The binder covers a surface of a 3'-5' exonuclease from an unclassified Ruminobacter, where short stretches of helix and strand meet several loops. Aliphatic and aromatic side chains lie there among histidines, lysines and acidic residues.

Target: MGLGERVVKSDYVFVDTETTGLNHESDEILSVSVIDDEGICLFHSLIKPQRITEWGEAEKVNGISSEMVEHAPTFESVKAHLRDVFKNREVVIYNAAFDTVFLGETLTESKAVRCCMQAFTDFMQEWSEKHQTMKWFKLVDAVAEVNPDFSFKAHDSLEDCRATREVWDFLMTVPEIREKYSRE

The starting design is a 68-residue minibinder with three helices, the second of which makes most of the contacts.

Starting binder: QFFFFFEDEEWLERQLQFLRRQAEDYIDDLREVDPDLSEETVEKLERDFDDFMDDFDAVRDAYFDNER

Predicted starting complex, target first:
Amino acid sequence: MGLGERVVKSDYVFVDTETTGLNHESDEILSVSVIDDEGICLFHSLIKPQRITEWGEAEKVNGISSEMVEHAPTFESVKAHLRDVFKNREVVIYNAAFDTVFLGETLTESKAVRCCMQAFTDFMQEWSEKHQTMKWFKLVDAVAEVNPDFSFKAHDSLEDCRATREVWDFLMTVPEIREKYSRE
Amino acid sequence: QFFFFFEDEEWLERQLQFLRRQAEDYIDDLREVDPDLSEETVEKLERDFDDFMDDFDAVRDAYFDNER
Repeated sequence: MGLGERVVKSDYVFVDTETTGLNHESDEILSVSVIDDEGICLFHSLIKPQRITEWGEAEKVNGISSEMVEHAPTFESVKAHLRDVFKNREVVIYNAAFDTVFLGETLTESKAVRCCMQAFTDFMQEWSEKHQTMKWFKLVDAVAEVNPDFSFKAHDSLEDCRATREVWDFLMTVPEIREKYSRE
Repeated sequence: QFFFFFEDEEWLERQLQFLRRQAEDYIDDLREVDPDLSEETVEKLERDFDDFMDDFDAVRDAYFDNER
């Protein structure tokens, strides 16, 4: 390799979490995955929750059982590493409002947090007559639009990162969207 | 508790709308894999989500210094 004068960190990372449920006060992270803009995995771990001991409903969706996380690190034990991974990077999350609550202070030194779903919604500009607002799209539907041959296992944090990257990479080829989501 | 990574109020309001519909989608996904899903469980999930949204409302108010 040895071709550059220095090694420069990629500016983009893609992050996804799986959780025990929807309540940020009582629910906890079960999995975190981070990839860079080249698709290289920077972090991938199951997480052992510290308070909650069962999450039957979420397990049906994400497939993460209590046995799978029995010997996993706690979120507190990985926070410093995650903070370093996010530092000075643009952090892309499919639905940023959800995951940022669980990731919390690990994001404080990031350059920016970007919502891929919102950028995709701005690209599609479809109206939902049912909801009387702009139509939002599930990750699986957004990926199908930008790369119909891409397949992934939904609700797996690493595969969801890869799917998010597929959508974001396409969106950054669209001048109007790139300008709107890279002006900082 | 929340970190502000969003740059304007209109964007945050759209994110809150997406989050509300995400809860509906999560419940729909769950009904697909568990046809015996009880209404009690759905109500608990809706309460958990409402609690989540209340915290976002508080953050929005503090960030934008709104007078209600």

All structures and outcomes here are computed, not measured. Every swap is in the binder, and each variant is built on and compared with the reference, the best design so far.

Problem: Binder R14 lies against the target's Q118 and near its K180, binder Q22 hydrogen-bonds to target N95, and binder F52 touches target H24 and V101. How would predicted affinity change with R14N+Q22K+F52M?

Solution: It is predicted to be far higher, and this variant becomes the reference. N14 grazes target Q118, K22 rests on target F98, and M52 meets target N23 and H24. Binder D48 gains a hydrogen bond to that N23. Relief of repulsion from target K180 may help, as may methionine's flexibility, but no swap can be credited separately.

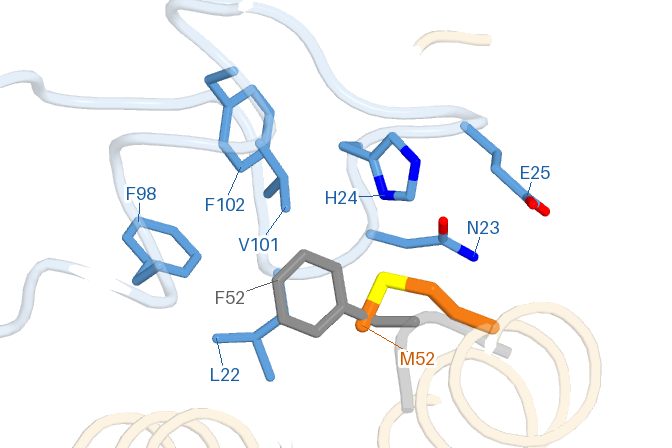
F52M near target N23, H24 and V101, with the old side chain gray, the new one orange and target residues blue. These views use one predicted model apiece and draw its polar contacts as dashes; the description keeps to bonds found in a majority of the models.

Problem: Binder R21 leans on the target's W136. Would R21F hurt the modelled grip?

Solution: No, the model expects an improvement, and R21F is carried forward. F21 touches target M117, W136 and F137, although binder D48 loses contact with target N23. An aromatic ring probably suits this nonpolar cluster better than a charged side chain does.

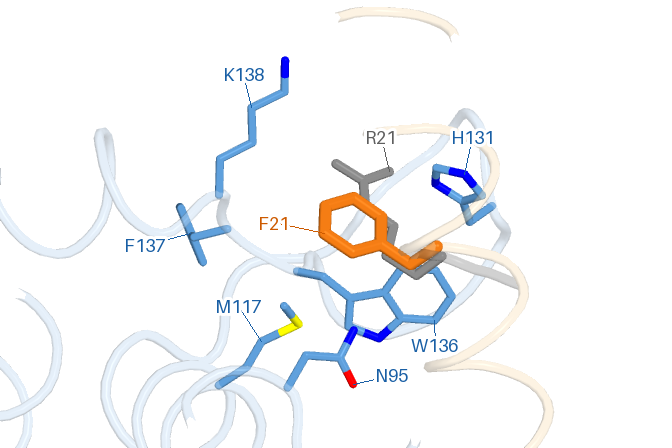
R21F beside target M117, W136 and F137.

Problem: Binder F2, in the first helix, touches the target's V101. Is F2D predicted to strengthen or weaken binding?

Solution: Neither; predicted binding stays about the same, and the reference stands. D2 makes no lasting contact, while binder D29 picks up target H155. The ring's contact seems to contribute little.

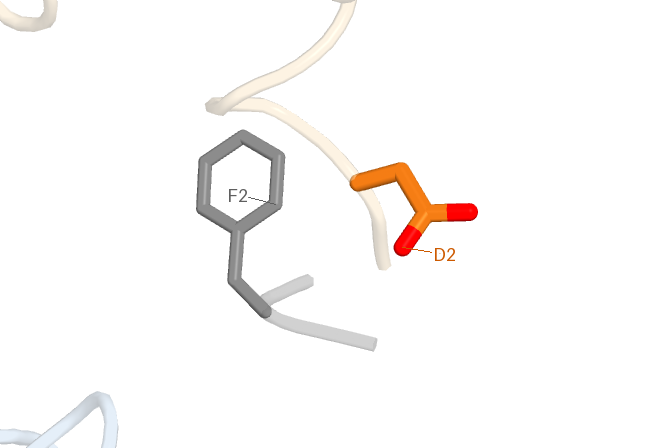
F2D, with the old binder laid onto the new pose and no target residue close enough to draw.

Problem: Binder F49, in the third helix, rests against the target's L22. If we introduce F49M, should we expect improvement?

Solution: No meaningful change is expected, so the swap is left behind. M49 keeps target L22 and reaches target F98, amid small gains and losses elsewhere. A flexible nonpolar chain apparently serves as well as a ring here.

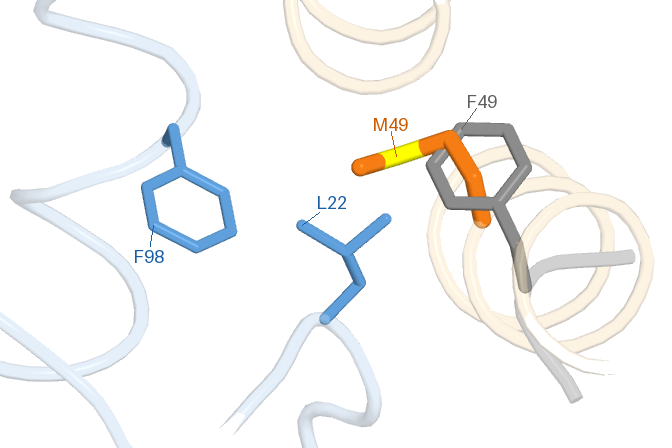
F49M beside target L22 and F98.

Problem: Binder E24 forms a salt bridge with target K130 and a hydrogen bond with target H131. Binder Y26 touches target L22 and A58, hydrogen-bonding to the latter's backbone, while binder L37 has no regular partner. Could E24M+Y26V+L37R weaken the predicted interaction?

Solution: Yes, it is predicted to be far weaker, and the reference stays. The model cannot place this variant reliably, so its contacts are unknown. Methionine cannot replace the glutamate's charge, and valine lacks tyrosine's reach and hydroxyl, but any of the swaps could be responsible.

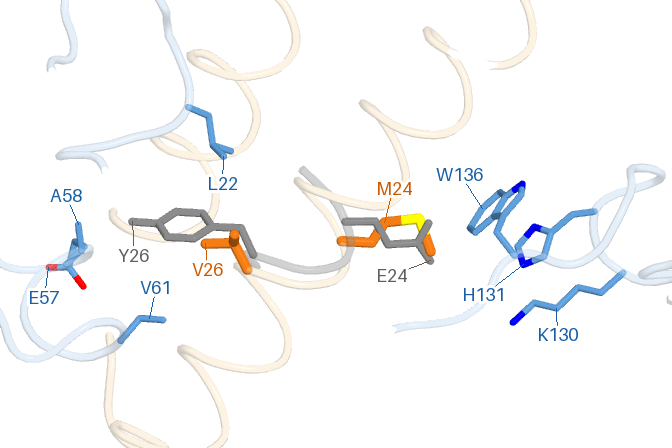
Y26V and E24M with target L22, A58, K130 and H131.

Problem: Binder L37 sits in a loop without a target partner, and binder F56 touches target H24 and V101. Would skipping L37V+F56I mean missing a better predicted binder?

Solution: No, its computed binding is about the same, and the reference holds. V37 stays clear of the target, and I56 keeps target H24 but loses V101. A smaller nonpolar residue seems adequate at this edge.

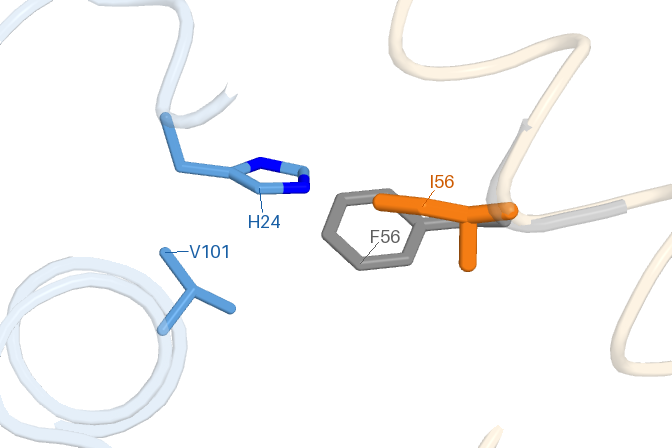
F56I near target H24 and V101.

Problem: Binder K22 lies against the target's F98. Imagine a version differing only by K22L: how would its predicted affinity compare?

Solution: It is predicted to be far lower, so lysine stays. L22 of the binder touches both F98 and L22 of the target. Elsewhere, binder F18 loses its backbone hydrogen bond to target N95, and binder Y26 loses its packing against target A58. A branched, wholly nonpolar side chain may fit poorly here and shift the helix, despite making additional contacts.

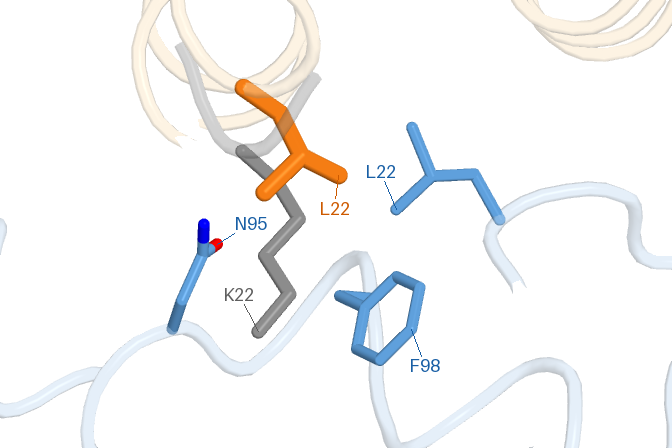
K22L among target L22, N95 and F98.

Problem: Neither L45, in the binder's third helix, nor N66, near its end, touches the target consistently. Would L45I+N66G hurt the modelled grip?

Solution: No, it is predicted to improve it, and both swaps join the reference. I45 just brushes target L22 and E57, G66 makes no contact, and binder L30 gains target K60. A subtle change in helix packing is possible, but these contacts do not clearly explain the gain or show which swap provides it.

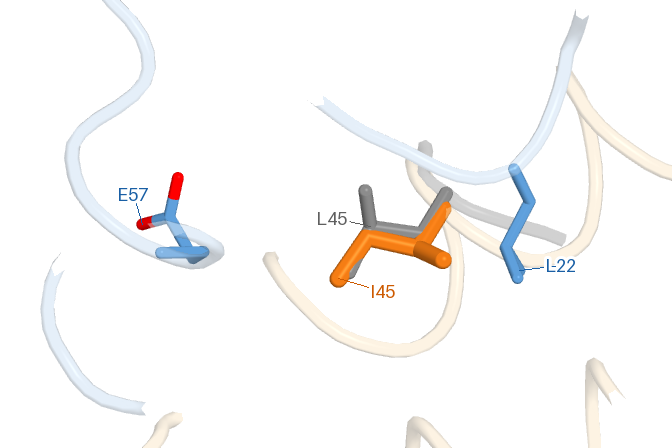
L45I near target L22 and E57.

Problem: Binder F6, in the first helix, has no persistent contact with the target. Is F6Y predicted to strengthen or weaken binding?

Solution: Neither; the prediction is about level, and the reference is unchanged. Y6 also stays off the target, so its added hydroxyl presumably finds nothing there to bind.

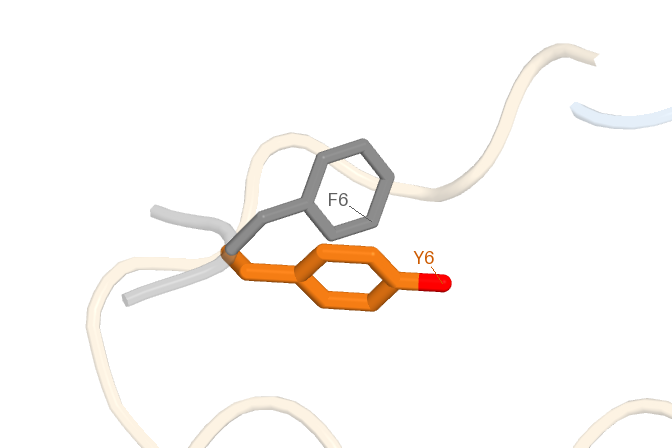
F6Y, with no target residue close enough to draw.

Problem: Binder D55 sits near the like-charged target E25, while binder L37 remains out of contact. Should we expect L37V+D55R to improve the binder?

Solution: No real change is expected, and neither swap is kept. V37 makes no contact, while R55 forms a salt bridge with target E25. Binder D48 loses its backbone hydrogen bond to target N23. Turning repulsion into attraction may yield little if water already screens these charges.

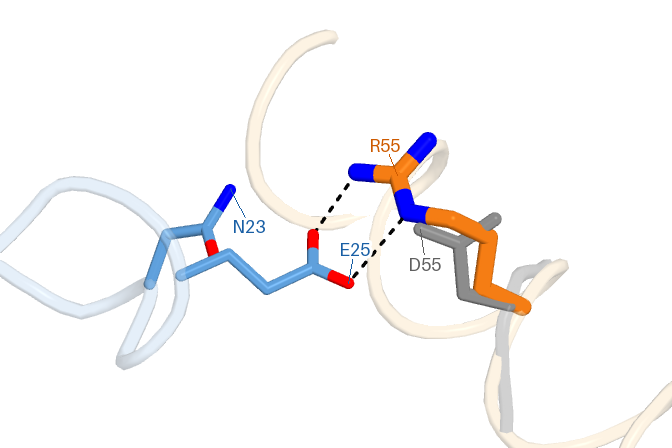
D55R near target N23 and E25.

Problem: Binder D25 touches target W136 and forms a salt bridge with target K138, and binder D55 is still near target E25. Could D25S+D55R weaken the predicted interaction?

Solution: Unlikely; it is predicted to stay similar, leaving the reference in place. S25 touches target K138 without the bridge, and binder D28 loses its own bridge to that lysine. R55 again pairs with target E25. Either the changes offset each other or these charge pairs matter little.

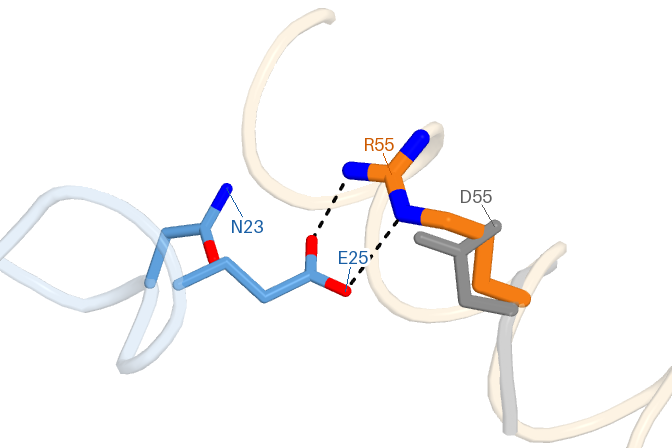
D55R shown with target N23 and E25.

Problem: Binder F18 nestles among target N95, C115, M117 and Q118, with a backbone hydrogen bond to N95. Binder D25 meets target W136 and K138, and binder D55 neighbours target E25. Would passing over F18Y+D25E+D55Y cost us a predicted gain?

Solution: No, predicted binding declines, and the variant is set aside. Y18 keeps the hydrogen bond but no longer packs against target N95 or C115. E25 of the binder keeps its neighbours without the salt bridge, and Y55 touches target H24. The hydroxyl at position 18 may be awkward in a close-fitting site, though its effect is not isolated.

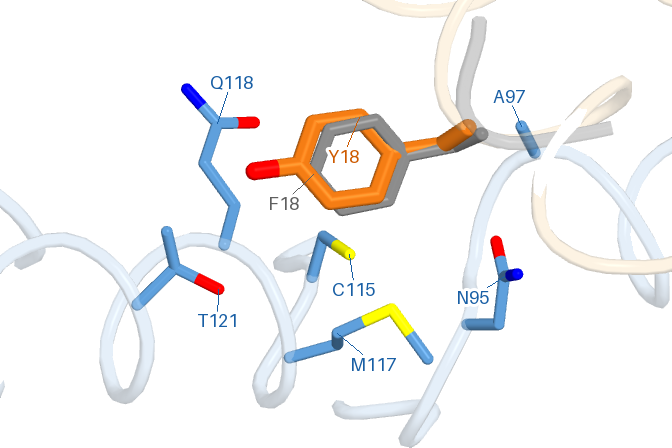
F18Y among target N95, C115, M117 and Q118.

Problem: Binder T41 rests on the target's E57, and binder I45 lightly touches that residue and target L22. How would the predicted affinity of T41S+I45K compare?

Solution: It is far lower in the model, so the reference remains. S41 loses contact, while K45 forms a salt bridge with target E57. Binder Y26 and L30 lose packing against target A58 and K60, respectively. Removing nonpolar bulk may unsettle this corner more than a charge pair can repay.

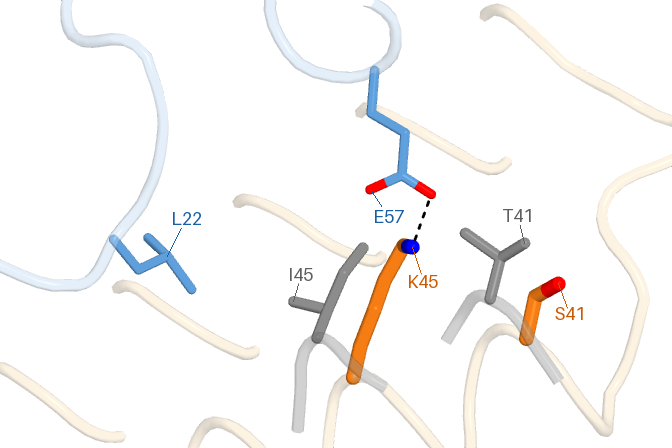
I45K and T41S beside target L22 and E57.

Problem: Binder N14 now hydrogen-bonds to target Q118, and binder D55 faces target E25. Would N14L+D55R hurt the modelled grip?

Solution: No, predicted binding holds steady, and the reference does too. L14 lies against target Q118, and R55 bridges to target E25. Since D55R has made little difference in other pairings, the hydrogen bond at position 14 appears dispensable.

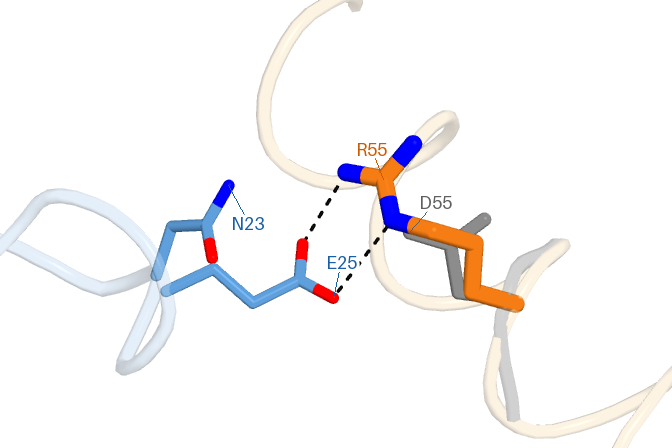
D55R alongside target N23 and E25.

Problem: Binder D25 contacts target W136 and pairs with target K138, while binder L30 sits against target E57, K60 and V61. Is D25N+L30E predicted to strengthen or weaken binding?

Solution: It is predicted to weaken it greatly, and is not kept. N25 retains only a touch on target K138. E30 hydrogen-bonds to the backbone of target A58, but loses target K60 and brings negative charge close to target E57. That repulsion is the likelier cause, because serine at position 25 was tolerated alongside D55R.

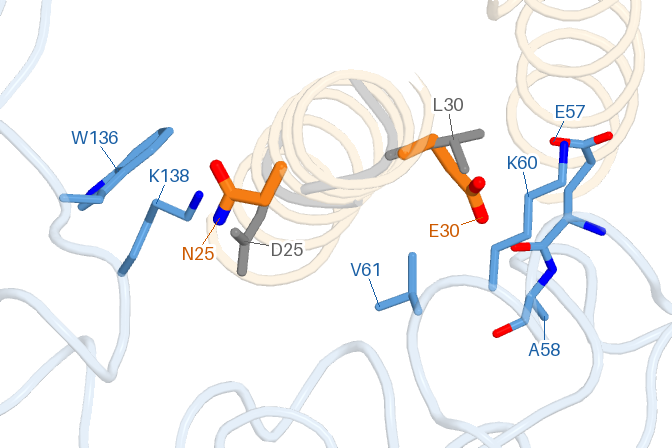
L30E and D25N with target E57, A58, K60, V61, W136 and K138.

Problem: Binder Q1 skims the target's K111, and binder M52 lies against target N23 and H24. If we introduce Q1E+M52H, should we expect improvement?

Solution: No, a decline is expected, so the reference stays. E1 makes no lasting contact. H52 keeps both neighbours and hydrogen-bonds to target N23, but binder D48 loses its backbone bond to that residue. A rigid polar ring may suit this loop less well than methionine, although Q1E could also contribute.

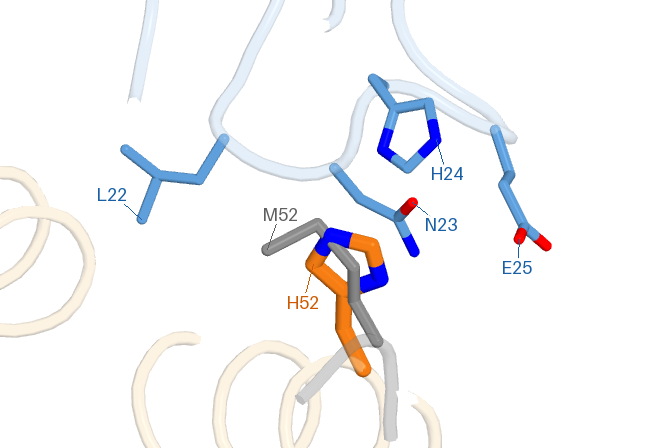
M52H beside target N23 and H24.

Problem: Binder L30 fits against target E57, K60 and V61, and binder D55 lies near target E25. Could L30W+D55H weaken the predicted interaction?

Solution: Yes, the predicted loss is large, and neither swap is kept. W30 hydrogen-bonds to the backbone of target E57 and still touches V61, but gives up K60. H55 only grazes target E25. Tryptophan is probably too bulky for a site that leucine fits, though the histidine may share the cost.

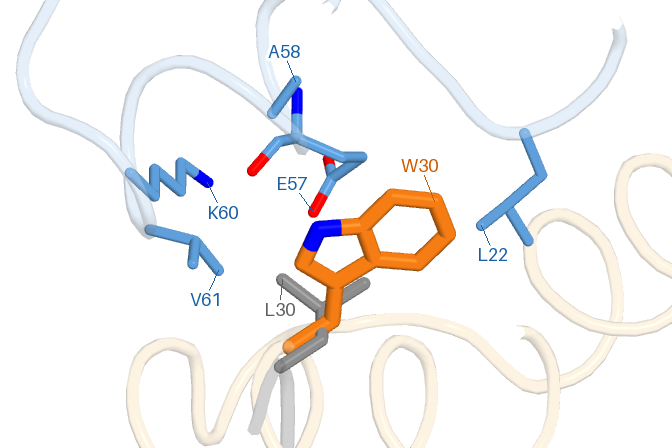
L30W among target E57, A58, K60 and V61.

Problem: Binder K22 contacts target F98, and binder D25 meets target W136 and bridges to K138. Would omitting K22S+D25Q mean missing a better predicted binder?

Solution: No, computed binding is about the same, and the reference stands. S22 still touches target F98, and Q25 touches target W136 and K138 without a salt bridge. Neither charge seems essential. Given the leucine result, position 22 may need a polar or unobtrusive side chain more than a positive one.

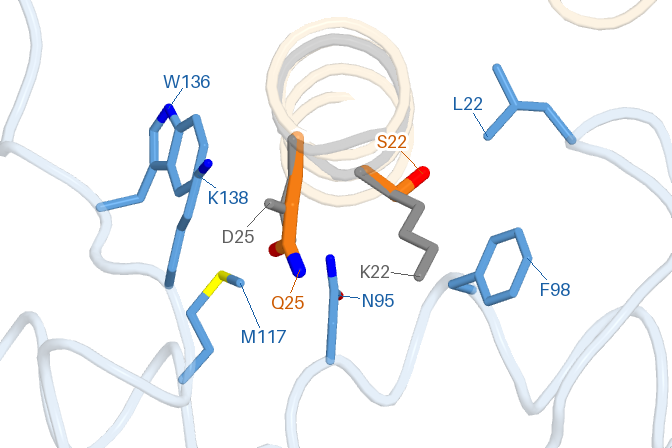
D25Q and K22S with target F98, W136 and K138.

The best design overall carries R14N+R21F+Q22K+L45I+F52M+N66G. It is predicted to bind far better than the start, and its interface is modelled with confidence.

Final binder: QFFFFFEDEEWLENQLQFLRFKAEDYIDDLREVDPDLSEETVEKIERDFDDMMDDFDAVRDAYFDGER

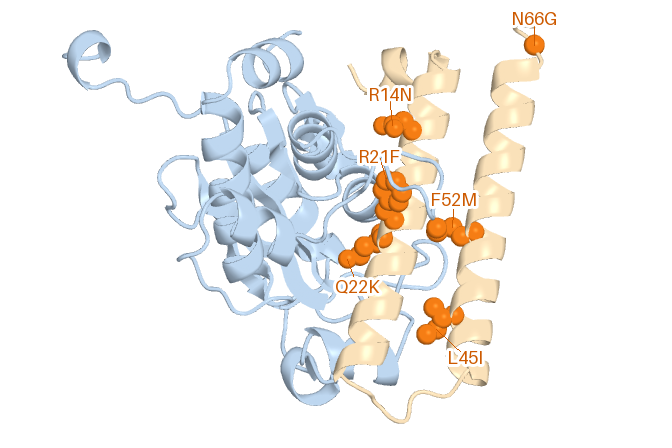
The final complex, with the target pale blue, the binder pale orange and side chains that differ from the start as orange spheres.

The predictions favor an interface carried by the binder's second helix. Phenylalanine at position 21, against target W136, is the one gain traced to a single swap. They also favor keeping F18 by target C115 and M117, Y26 by target L22 and A58, E24 by target H131, and a medium-sized nonpolar residue at 30 by target K60 and V61, although these were only changed in combination. Position 22, beside target F98, accepts lysine or serine.

On the third helix, the predictions favor threonine at 41 and isoleucine at 45 near target E57, phenylalanine or methionine at 49 against target L22, and methionine at 52 against target N23 and H24. Binder positions 2, 6, 14, 25, 37, 55 and 56 each tolerate at least one alternative.

They argue against leucine at 22 and, less directly, against acid or great bulk at 30, lysine at 45, tyrosine at 18 and histidine at 52. Added salt bridges and hydrogen bonds do not reliably raise predicted affinity on this surface, where a good nonpolar fit appears to count for more.